# Design review: a minibinder against an Acetobacter DUF3293 protein

The target is a DUF3293 domain-containing protein from Acetobacter.

Target sequence: MGRVRVLSPALFRAYCLTAYRAGALDVRVGRRARNVTERGDIVFLSACNPGGRRYPDRWNGRMMERLSEQLRRYDYIAGEGRLGRWAESLVAARMPLAKSLCLARLFRQNGVVLVRRDQIARLILLR

Starting binder: MDEKVKKILEEALKKGDILKEFLKEARKKIKDKESEKEFLEAFEGYLEVYGNKDKGIYNALMTFLVRKGQEELLNEVFKEYKKKFLEQ

In silico complex, binder last:
């Protein structure tokens, strides 16, 4: 059995307080998404800062390019996660949750943020 | 006050029927019915994704407690879940 990842309360709180923005989307975990008019899953995911550790901008840029290659079959737009002065590049992609979790695992992310029309945005953790 | 919420959490984690006990005490302590609906929807959504009652309840509780600024209780939920889940 692989390692069970349980986020610290501080990191969990940071994810919940982060504003996930892409195009017209402005989403927070635990709040209903605004400006979601189409059905289907939208997933916020990043390849930046694997494991929640800070990496240089050049490295993060390369990882985001690799993520984009994995997403070329899907509709996605560039965005950011912002908490105060901290910001991290990410994308909002229209894709199945299961595939997004495979990508999150590939890029050693803690999880993804799932958005569905009329539902509260959820932090979905890899485990 | 805080002790009462802790007891409900402890009982729910021990008995495995966290949703009912959480809803009862949430209604008494938090007079925001939209927050109760959001918690229920979050719990159902987390349960759907994880397929595991404990993970569903845990993630819904953590999300709700962050939204309500309940940092002390957030830490205690984490400690109890970590102890129960990771010590198996």
């Amino acid at each position: 059995m692989g390692r069970v990842r349980v986020l610290s309360p501080a990191l969990f709180r940071a994810y919940c307080l982060t504003a996930y923005r892409a195009g017209a989307l402005d989403v927070r975990v635990g709040r209903r998404a605004r400006n979601v008019t189409e059905r289907g899953d939208i997933v916020f995911l990043s390849a930046c800062n694997p494991g929640g550790r800070r990496y240089p901008d050049r490295w993060n840029g390369r990882m985001m390019e690799r993520l984009s290659e994995q997403l070329r079959r899907y509709d996605y737009i560039a965005g950011e996660g912002r908490l105060g002065r901290w910001a991290e590049s990410l994308v909002a992609a229209r894709m199945p949750l299961a595939k997004s979790l495979c990508l999150a695992r590939l890029f050693r992310q803690n999880g993804v943020v799932l958005v569905r029309r009329d539902q509260i945005a959820r932090l979905i953790l890899l485990r | 006050m805080d002790e009462k919420v802790k007891k409900i959490l402890e009982e729910a984690l021990k008995k495995g029927d966290i949703l009912k006990e959480f809803l009862k005490e949430a209604r008494k302590k938090i007079k925001d019915k939209e927050s109760e609906k959001e918690f229920l929807e979050a719990f159902e959504g987390y349960l759907e994704v994880y397929g595991n009652k404990d993970k569903g309840i845990y993630n819904a509780l953590m999300t709700f407690l962050v939204r309500k600024g309940q940092e002390e209780l957030l830490n205690e939920v984490f400690k109890e879940y970590k102890k129960k889940f990771l010590e198996q």

All structures and binding outcomes described here are computed predictions, not measurements.

## Helices 3, 4 and 5 against the target

The first step, F78Y in binder helix 5, ranks worse than the starting design, which remains the working design. F78 lies against target V6, S8 and P9, and tyrosine keeps those neighbors while adding L7. Binder E38 also gains a salt bridge to target R31. The contacts do not explain the drop, though the added hydroxyl may be costly to bury.

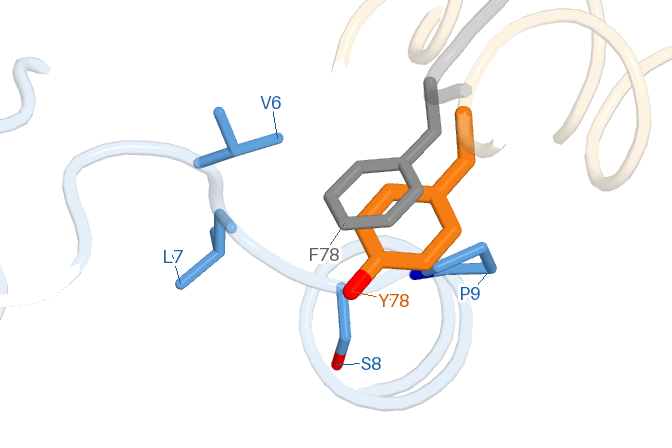
F78Y beside target V6, L7, S8 and P9, with the old side chain in gray, the new one in orange and target residues in blue. Here and below, any dashes link polar atoms that lie close in one sampled model; the text goes by what most predictions agree on, which may be fewer bonds.

E41K, in helix 3, ranks far worse. The glutamate forms a salt bridge with target R32, whereas the lysine finds no lasting partner. Repulsion from that arginine is a likely cause, and new contacts elsewhere, including a salt bridge from binder E71 to target R13, do not make up the difference.

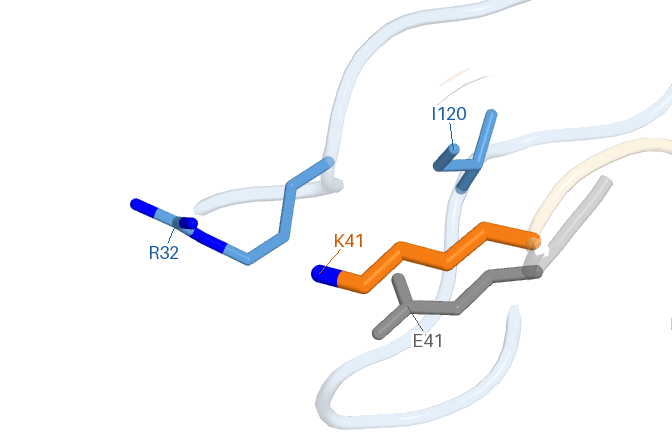
E41K with target R32 and I120.

At the same position, E41Q ranks about level with the working design and is not kept. Glutamine also gives up the salt bridge and only grazes target R32 and I120. Since a neutral side chain is tolerated, the trouble with lysine probably lies more in its positive charge than in the missing ion pair.

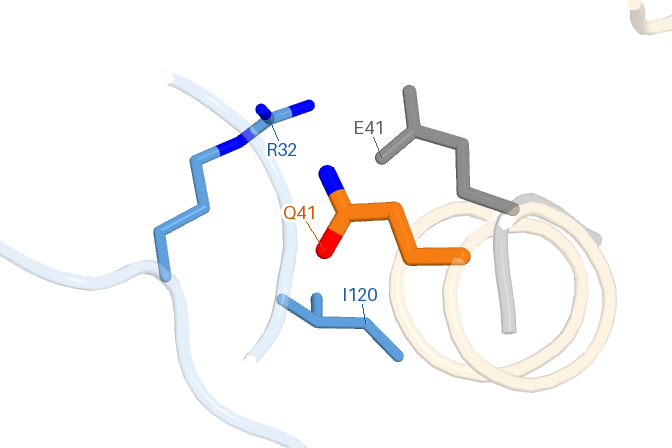
E41Q with target R32 and I120.

The next step, E48Y/Y50F/M62V/T63I across helices 3 and 4, ranks far worse. Beforehand, binder E48 pairs with target R116, Y50 hydrogen-bonds to the backbone of target L125, and M62 and T63 rest on target F12 and V29, respectively. The variant cannot be placed reliably on the target. It removes a charge and a hydroxyl and reshapes helix 4 side chains all at once, so no single mutation can be blamed.

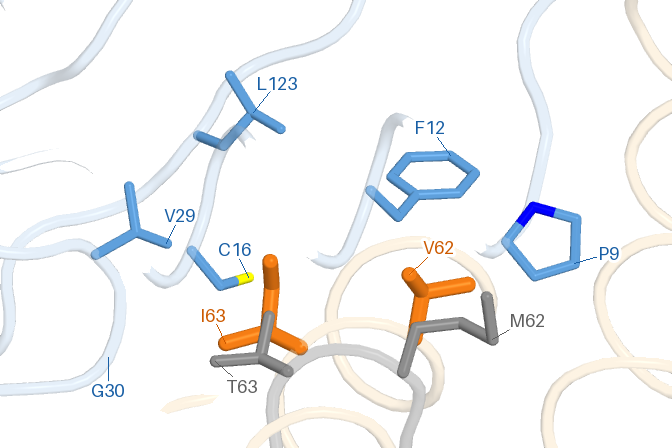
T63I and M62V among target P9, F12, C16, V29, G30 and L123.

With Y46F in helix 3, the design ranks far worse. Y46 lies along target R122 and I124 and hydrogen-bonds to the backbone of L123, all in one strand. Phenylalanine holds no stable contact, and the backbone hydrogen bond between binder G45 and target R122 disappears too. Only a hydroxyl has been removed, which suggests that it fastens this part of the helix to the strand.

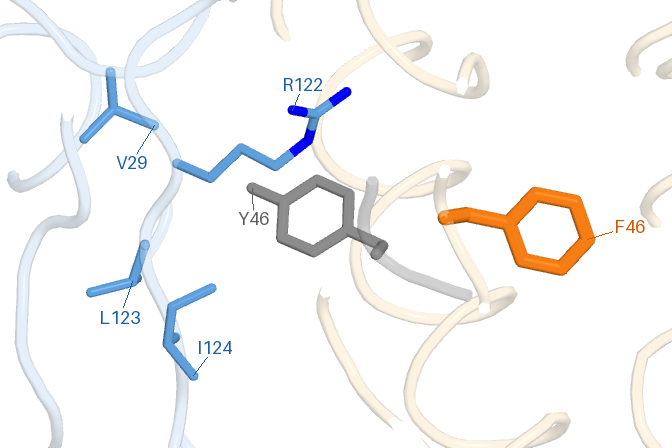
Y46F with target V29, R122, L123 and I124.

E38V, earlier in helix 3, ranks worse. E38 only brushes target R31 and I120, and valine makes no persistent contact. In helix 4, V66 loses target L17 and R67 loses its packing against target G30. A negative charge may be useful near this arginine-rich loop even without a firm salt bridge, and valine is also a poorer helix former.

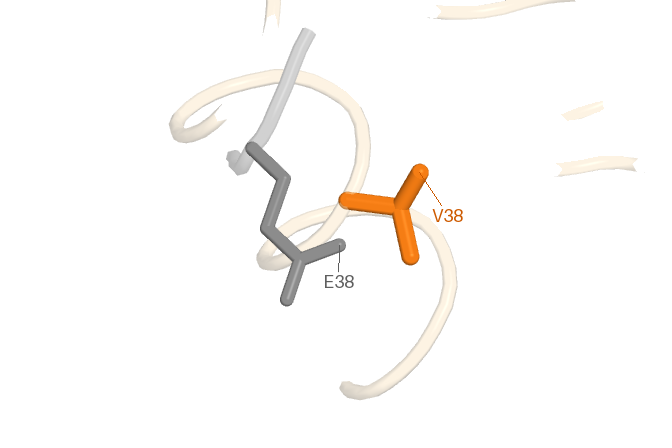
E38V, with the old binder laid onto the new pose and no target residue near enough to draw.

Combining E48D/K55Q/V66D/F78I, spread over helices 3 to 5, gives a design that ranks far worse. The binder shifts on the target, the shorter D48 loses the salt bridge to target R116, and Q55 lacks the lysine's faint contact with target R127. D66 keeps only C16 of the valine's target partners R13, C16 and L17, while I78 sits on target P9 and F12, away from V6 and S8. Binder G45 and R67 also lose hydrogen bonds to the target backbone. A charge at the packed position 66 is a plausible problem, but its effect is not isolated.

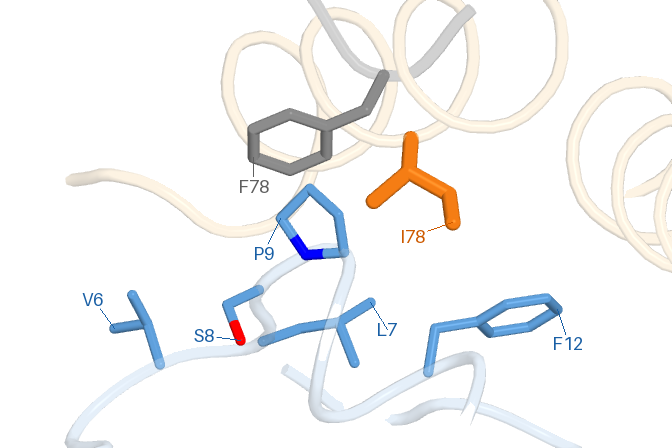
F78I with target V6, L7, S8, P9 and F12.

## Helix 5 and the scaffold behind the interface

E71K, in helix 5, ranks better and becomes the working design. E71 has no regular partner, while K71 lies against target R13 despite their like charges. Nearby, binder V66 gains target F12, L74 moves from target P9 to R13, and F78 trades target V6 for L7. Charge alone would argue against this mutation, so the benefit may come from the lysine's long hydrocarbon stem and the altered packing around it.

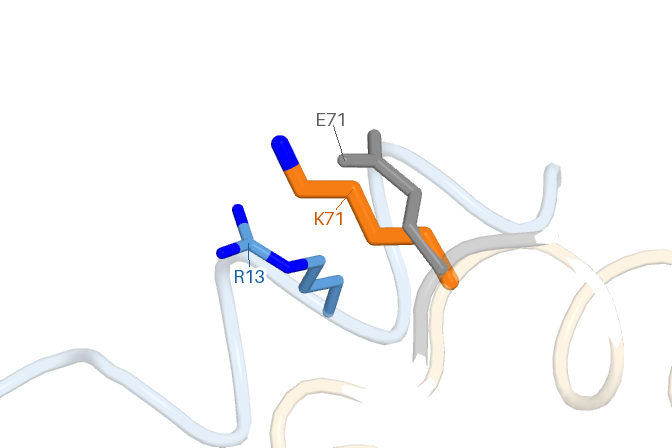
E71K beside target R13.

On this new background, L13F in binder helix 1 ranks worse. Neither side chain has a sustained contact with the target. Binder F78 loses target F12, while K55 comes to rest on target R127. The larger ring may disturb the packing of the binder's own helices, but the contacts offer no direct explanation.

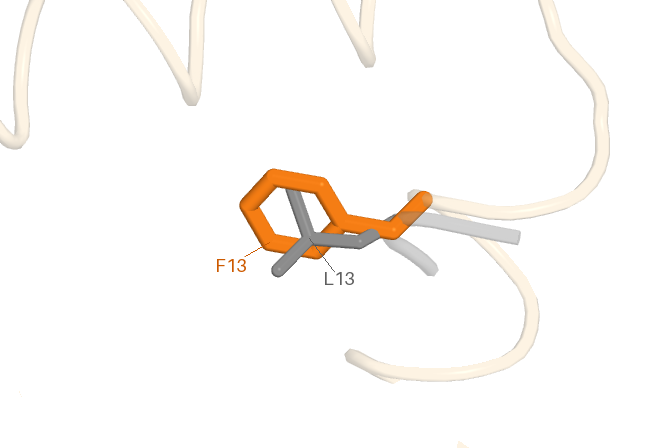
Binder mutation L13F, with no target residue close enough to show.

K82L in helix 5 leaves the ranking essentially unchanged, and the lysine stays. Both residues only skim target V6 and L7. Making this position hydrophobic apparently offers little when the side chain buries so little of the target.

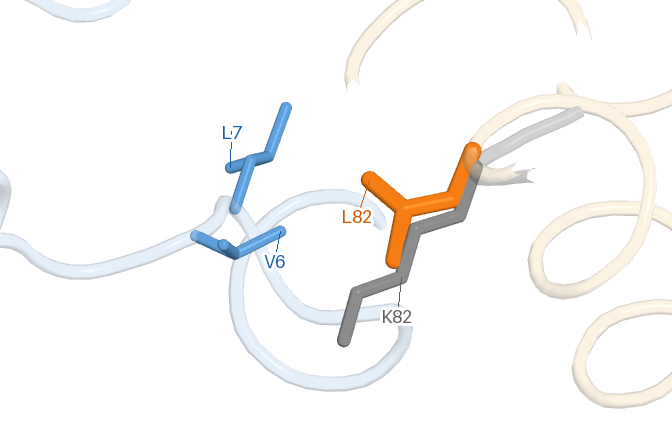
K82L near target V6 and L7.

## Contacts with the target's loops and strands

R67I/N75Q/F85K/L86M, in helices 4 and 5, ranks far worse. Binder R67 hydrogen-bonds to the backbones of target C16 and V29 and lies over G30 and R31. Isoleucine, with no polar side-chain group, keeps only G30, and binder T63 loses target V29. Q75 stays on target P9, K85 meets target V6 in place of a glancing contact with R127, and M86 loses the leucine's contact with target R127. The lost hydrogen bonds are conspicuous, but this step cannot show that they cause the decline.

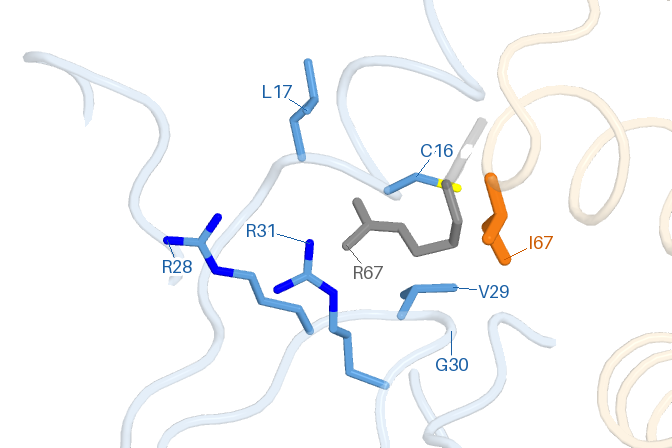
R67I with target C16, L17 and the R28 to R31 loop.

Trimming a helix 3 side chain with V49A makes the design rank far worse. Alanine still touches target I124, as valine does, but target R122 loses both its backbone hydrogen bond to binder G45 and the salt bridge it has with E48 in the working design. The valine's bulk probably seats the helix so that these neighboring polar contacts can form.

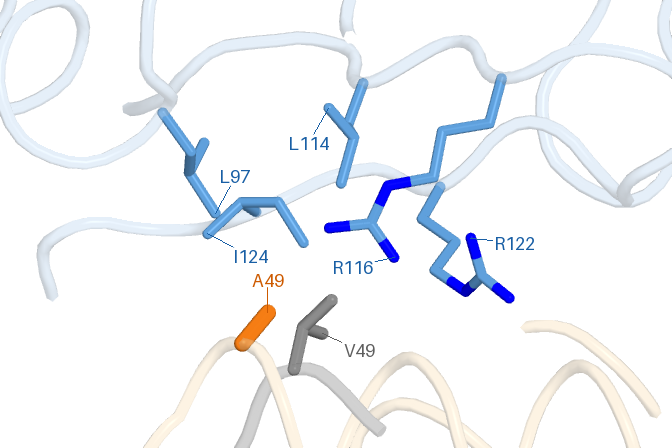
V49A among target L97, L114, R116, R122 and I124.

F78N in helix 5 ranks far worse. In the working design, the phenyl ring covers target L7, S8, P9 and F12, and with asparagine the prediction settles on no reliable arrangement. A small polar amide is a poor match for this largely nonpolar patch. Together with the milder loss from tyrosine, this points to a preference for a large, wholly nonpolar side chain.

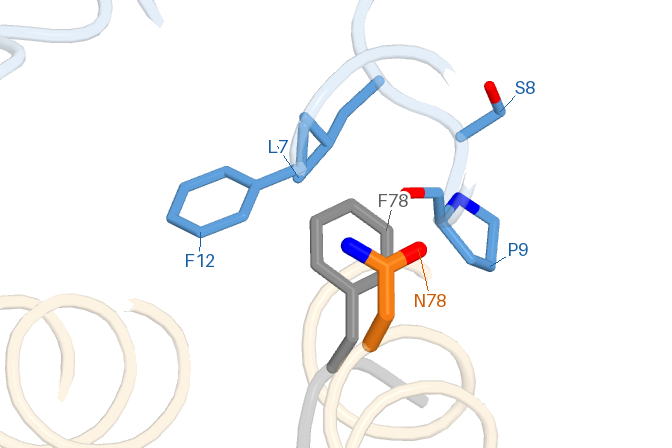
F78N with target L7, S8, P9 and F12.

The step D17L/A42L/K55L/K84R ranks better, and all its mutations join E71K in the working design. In helix 3, A42 scarcely reaches target I120, whereas leucine settles against it. Neighboring binder E41 also gains packing and a hydrogen bond to the backbone of I120. In helix 4, L55 gives up the lysine's hydrogen bond to the backbone of target R127, and elsewhere binder E48 loses its bridge to target R122. Binder positions 17, in a loop, and 84, in helix 5, have no steady partner before or after. Fuller hydrophobic cover of I120 is a reasonable explanation, though A42L is not tested alone.

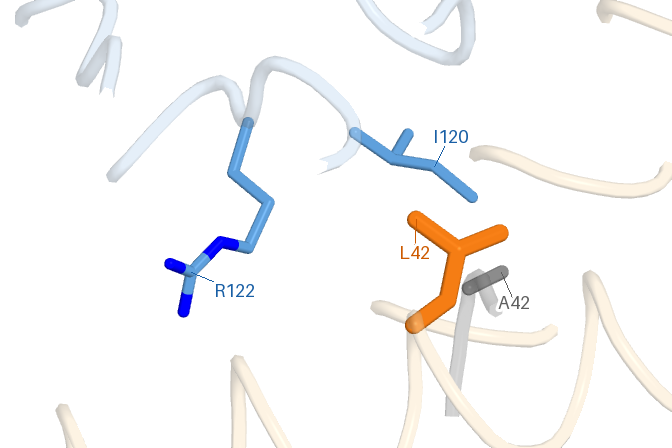
A42L beside target I120 and R122.

E41I/R67Q/L74E/F78L, spanning helices 3 to 5, ranks far worse and yields no dependable pose. In the working design, E41 engages target R32 and I120, R67 rests on target G30, L74 on target F12 and R13, and F78 on the patch from target L7 to F12. Putting a carboxylate beside F12 and removing the ring at position 78 could both hurt, but the contributions cannot be separated.

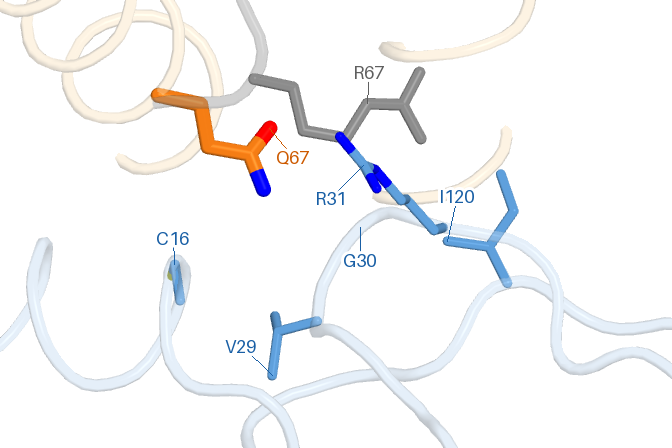
R67Q, with the variant laid onto the earlier design's pose, near target C16, V29, G30, R31 and I120.

## The binder's C-terminal end, first loop and helix 4

L86M, near the end of helix 5, ranks about the same and is not carried forward. Leucine lightly touches target R5, L126 and R127 in this model. Methionine lies against target L7, and binder K82 gains target V6. These contacts near the ends of both chains seem to count for little.

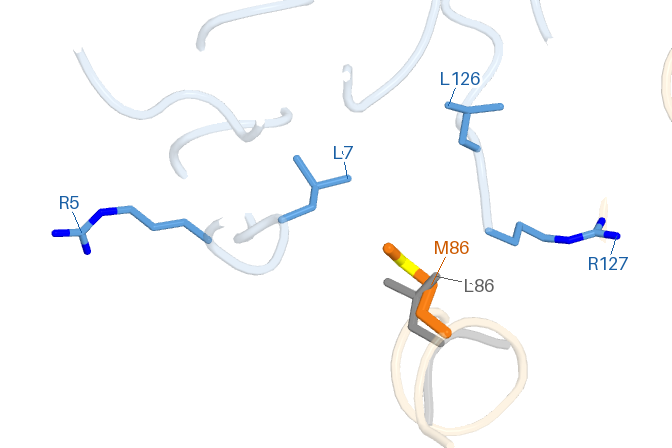
L86M with target R5, L7, L126 and R127.

L19D, in a binder loop, ranks better and enters the working design. Neither residue makes a consistent target contact, and no other contact changes, so the interface does not explain the gain. Aspartate might suit the loop's shape or complement the arginine-rich target from a distance, but both ideas are conjecture.

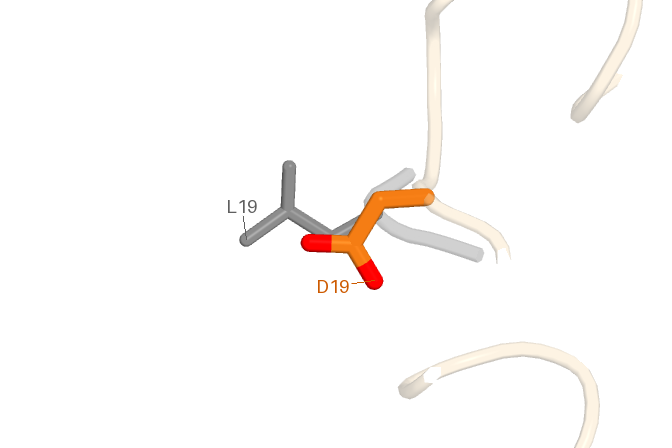
L19D, with no target residue near enough to draw.

R67L in helix 4 makes no appreciable difference to the ranking, so arginine is retained. Leucine loses the hydrogen bonds to the backbones of target C16 and V29 and only brushes V29, G30 and R31. It also removes a positive charge close to target R31, which may offset the loss. The earlier combinations containing R67I and R67Q therefore cannot be explained simply by the absence of arginine.

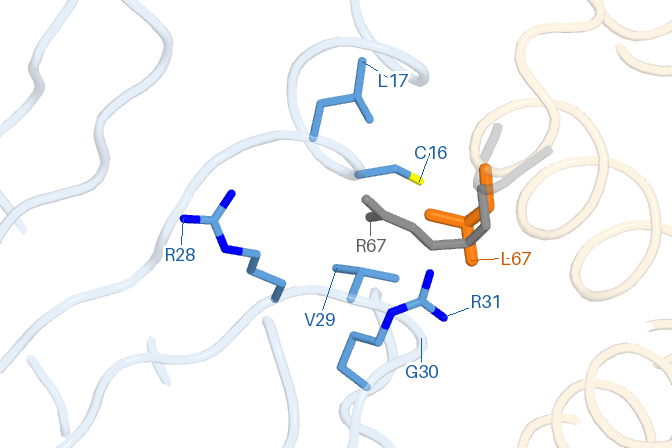
R67L with target C16, L17 and the R28 to R31 loop.

Repeated with D19 in place, L86M ranks on a par with the working design and is not adopted. Here leucine already rests on target L7. Methionine adds target V4, and binder K82 gains a hydrogen bond to the backbone of target L7. Once again, extra contacts with the target's N-terminal stretch bring no predicted benefit.

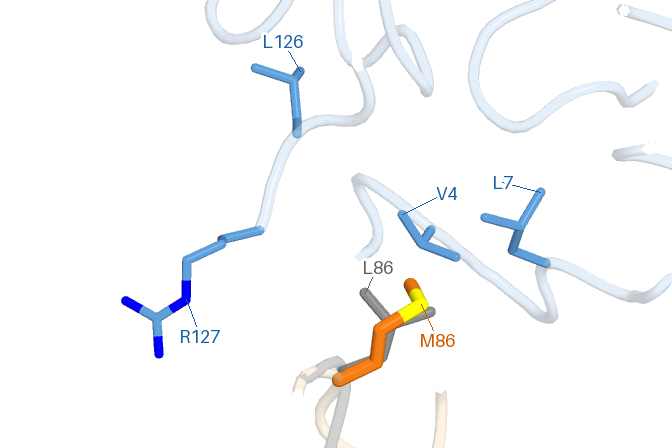
L86M with target V4, L7, L126 and R127.

## The interface as a whole

The best design carries D17L/L19D/A42L/K55L/E71K/K84R. It ranks far better than the start, and its interface is predicted with confidence.

Final binder: MDEKVKKILEEALKKGLIDKEFLKEARKKIKDKESEKEFLELFEGYLEVYGNKDLGIYNALMTFLVRKGQKELLNEVFKEYKKRFLEQ

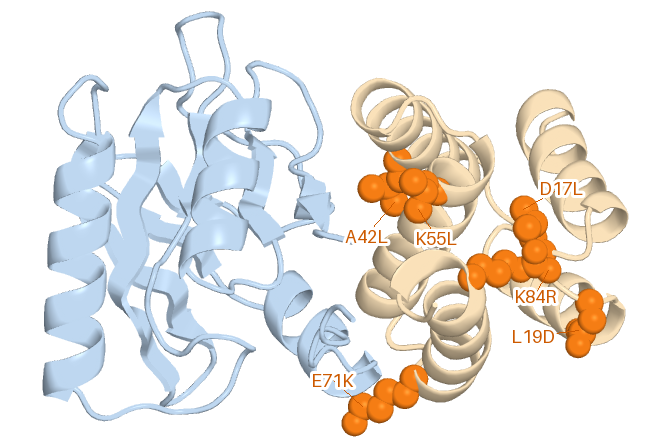
The final complex, with the target in pale blue, the binder in pale orange and side chains that differ from the start as orange spheres.

The predictions favor a binder whose helix 3 sits closely along the target strand from R122 to L125. Binder G45, Y46 and Y50 hydrogen-bond to that strand, and E48 pairs with target R116 and R122 in the final model. Single mutations support keeping the hydroxyl of Y46 and the bulk of V49. Toward target R31 and R32, glutamate is preferred over valine at binder position 38, and position 41 accepts glutamate or glutamine. Leucine at 42 covers target I120, although its support comes from a combined step.

On the target's N-terminal loop and helix, the predictions favor hydrophobic packing from binder M62, V66, L74 and F78, with the clearest evidence for phenylalanine at 78. Lysine outranks glutamate at 71, beside target R13. Away from the interface, aspartate is favored over leucine at binder position 19, and leucine over phenylalanine at 13. Positions 67 and 82 tolerate leucine, and 86 tolerates methionine, without gain.

The changes to avoid, as far as predicted binding goes, are a positive charge at binder position 41, loss of the hydroxyl at 46, a smaller side chain at 49 and polar groups at 78.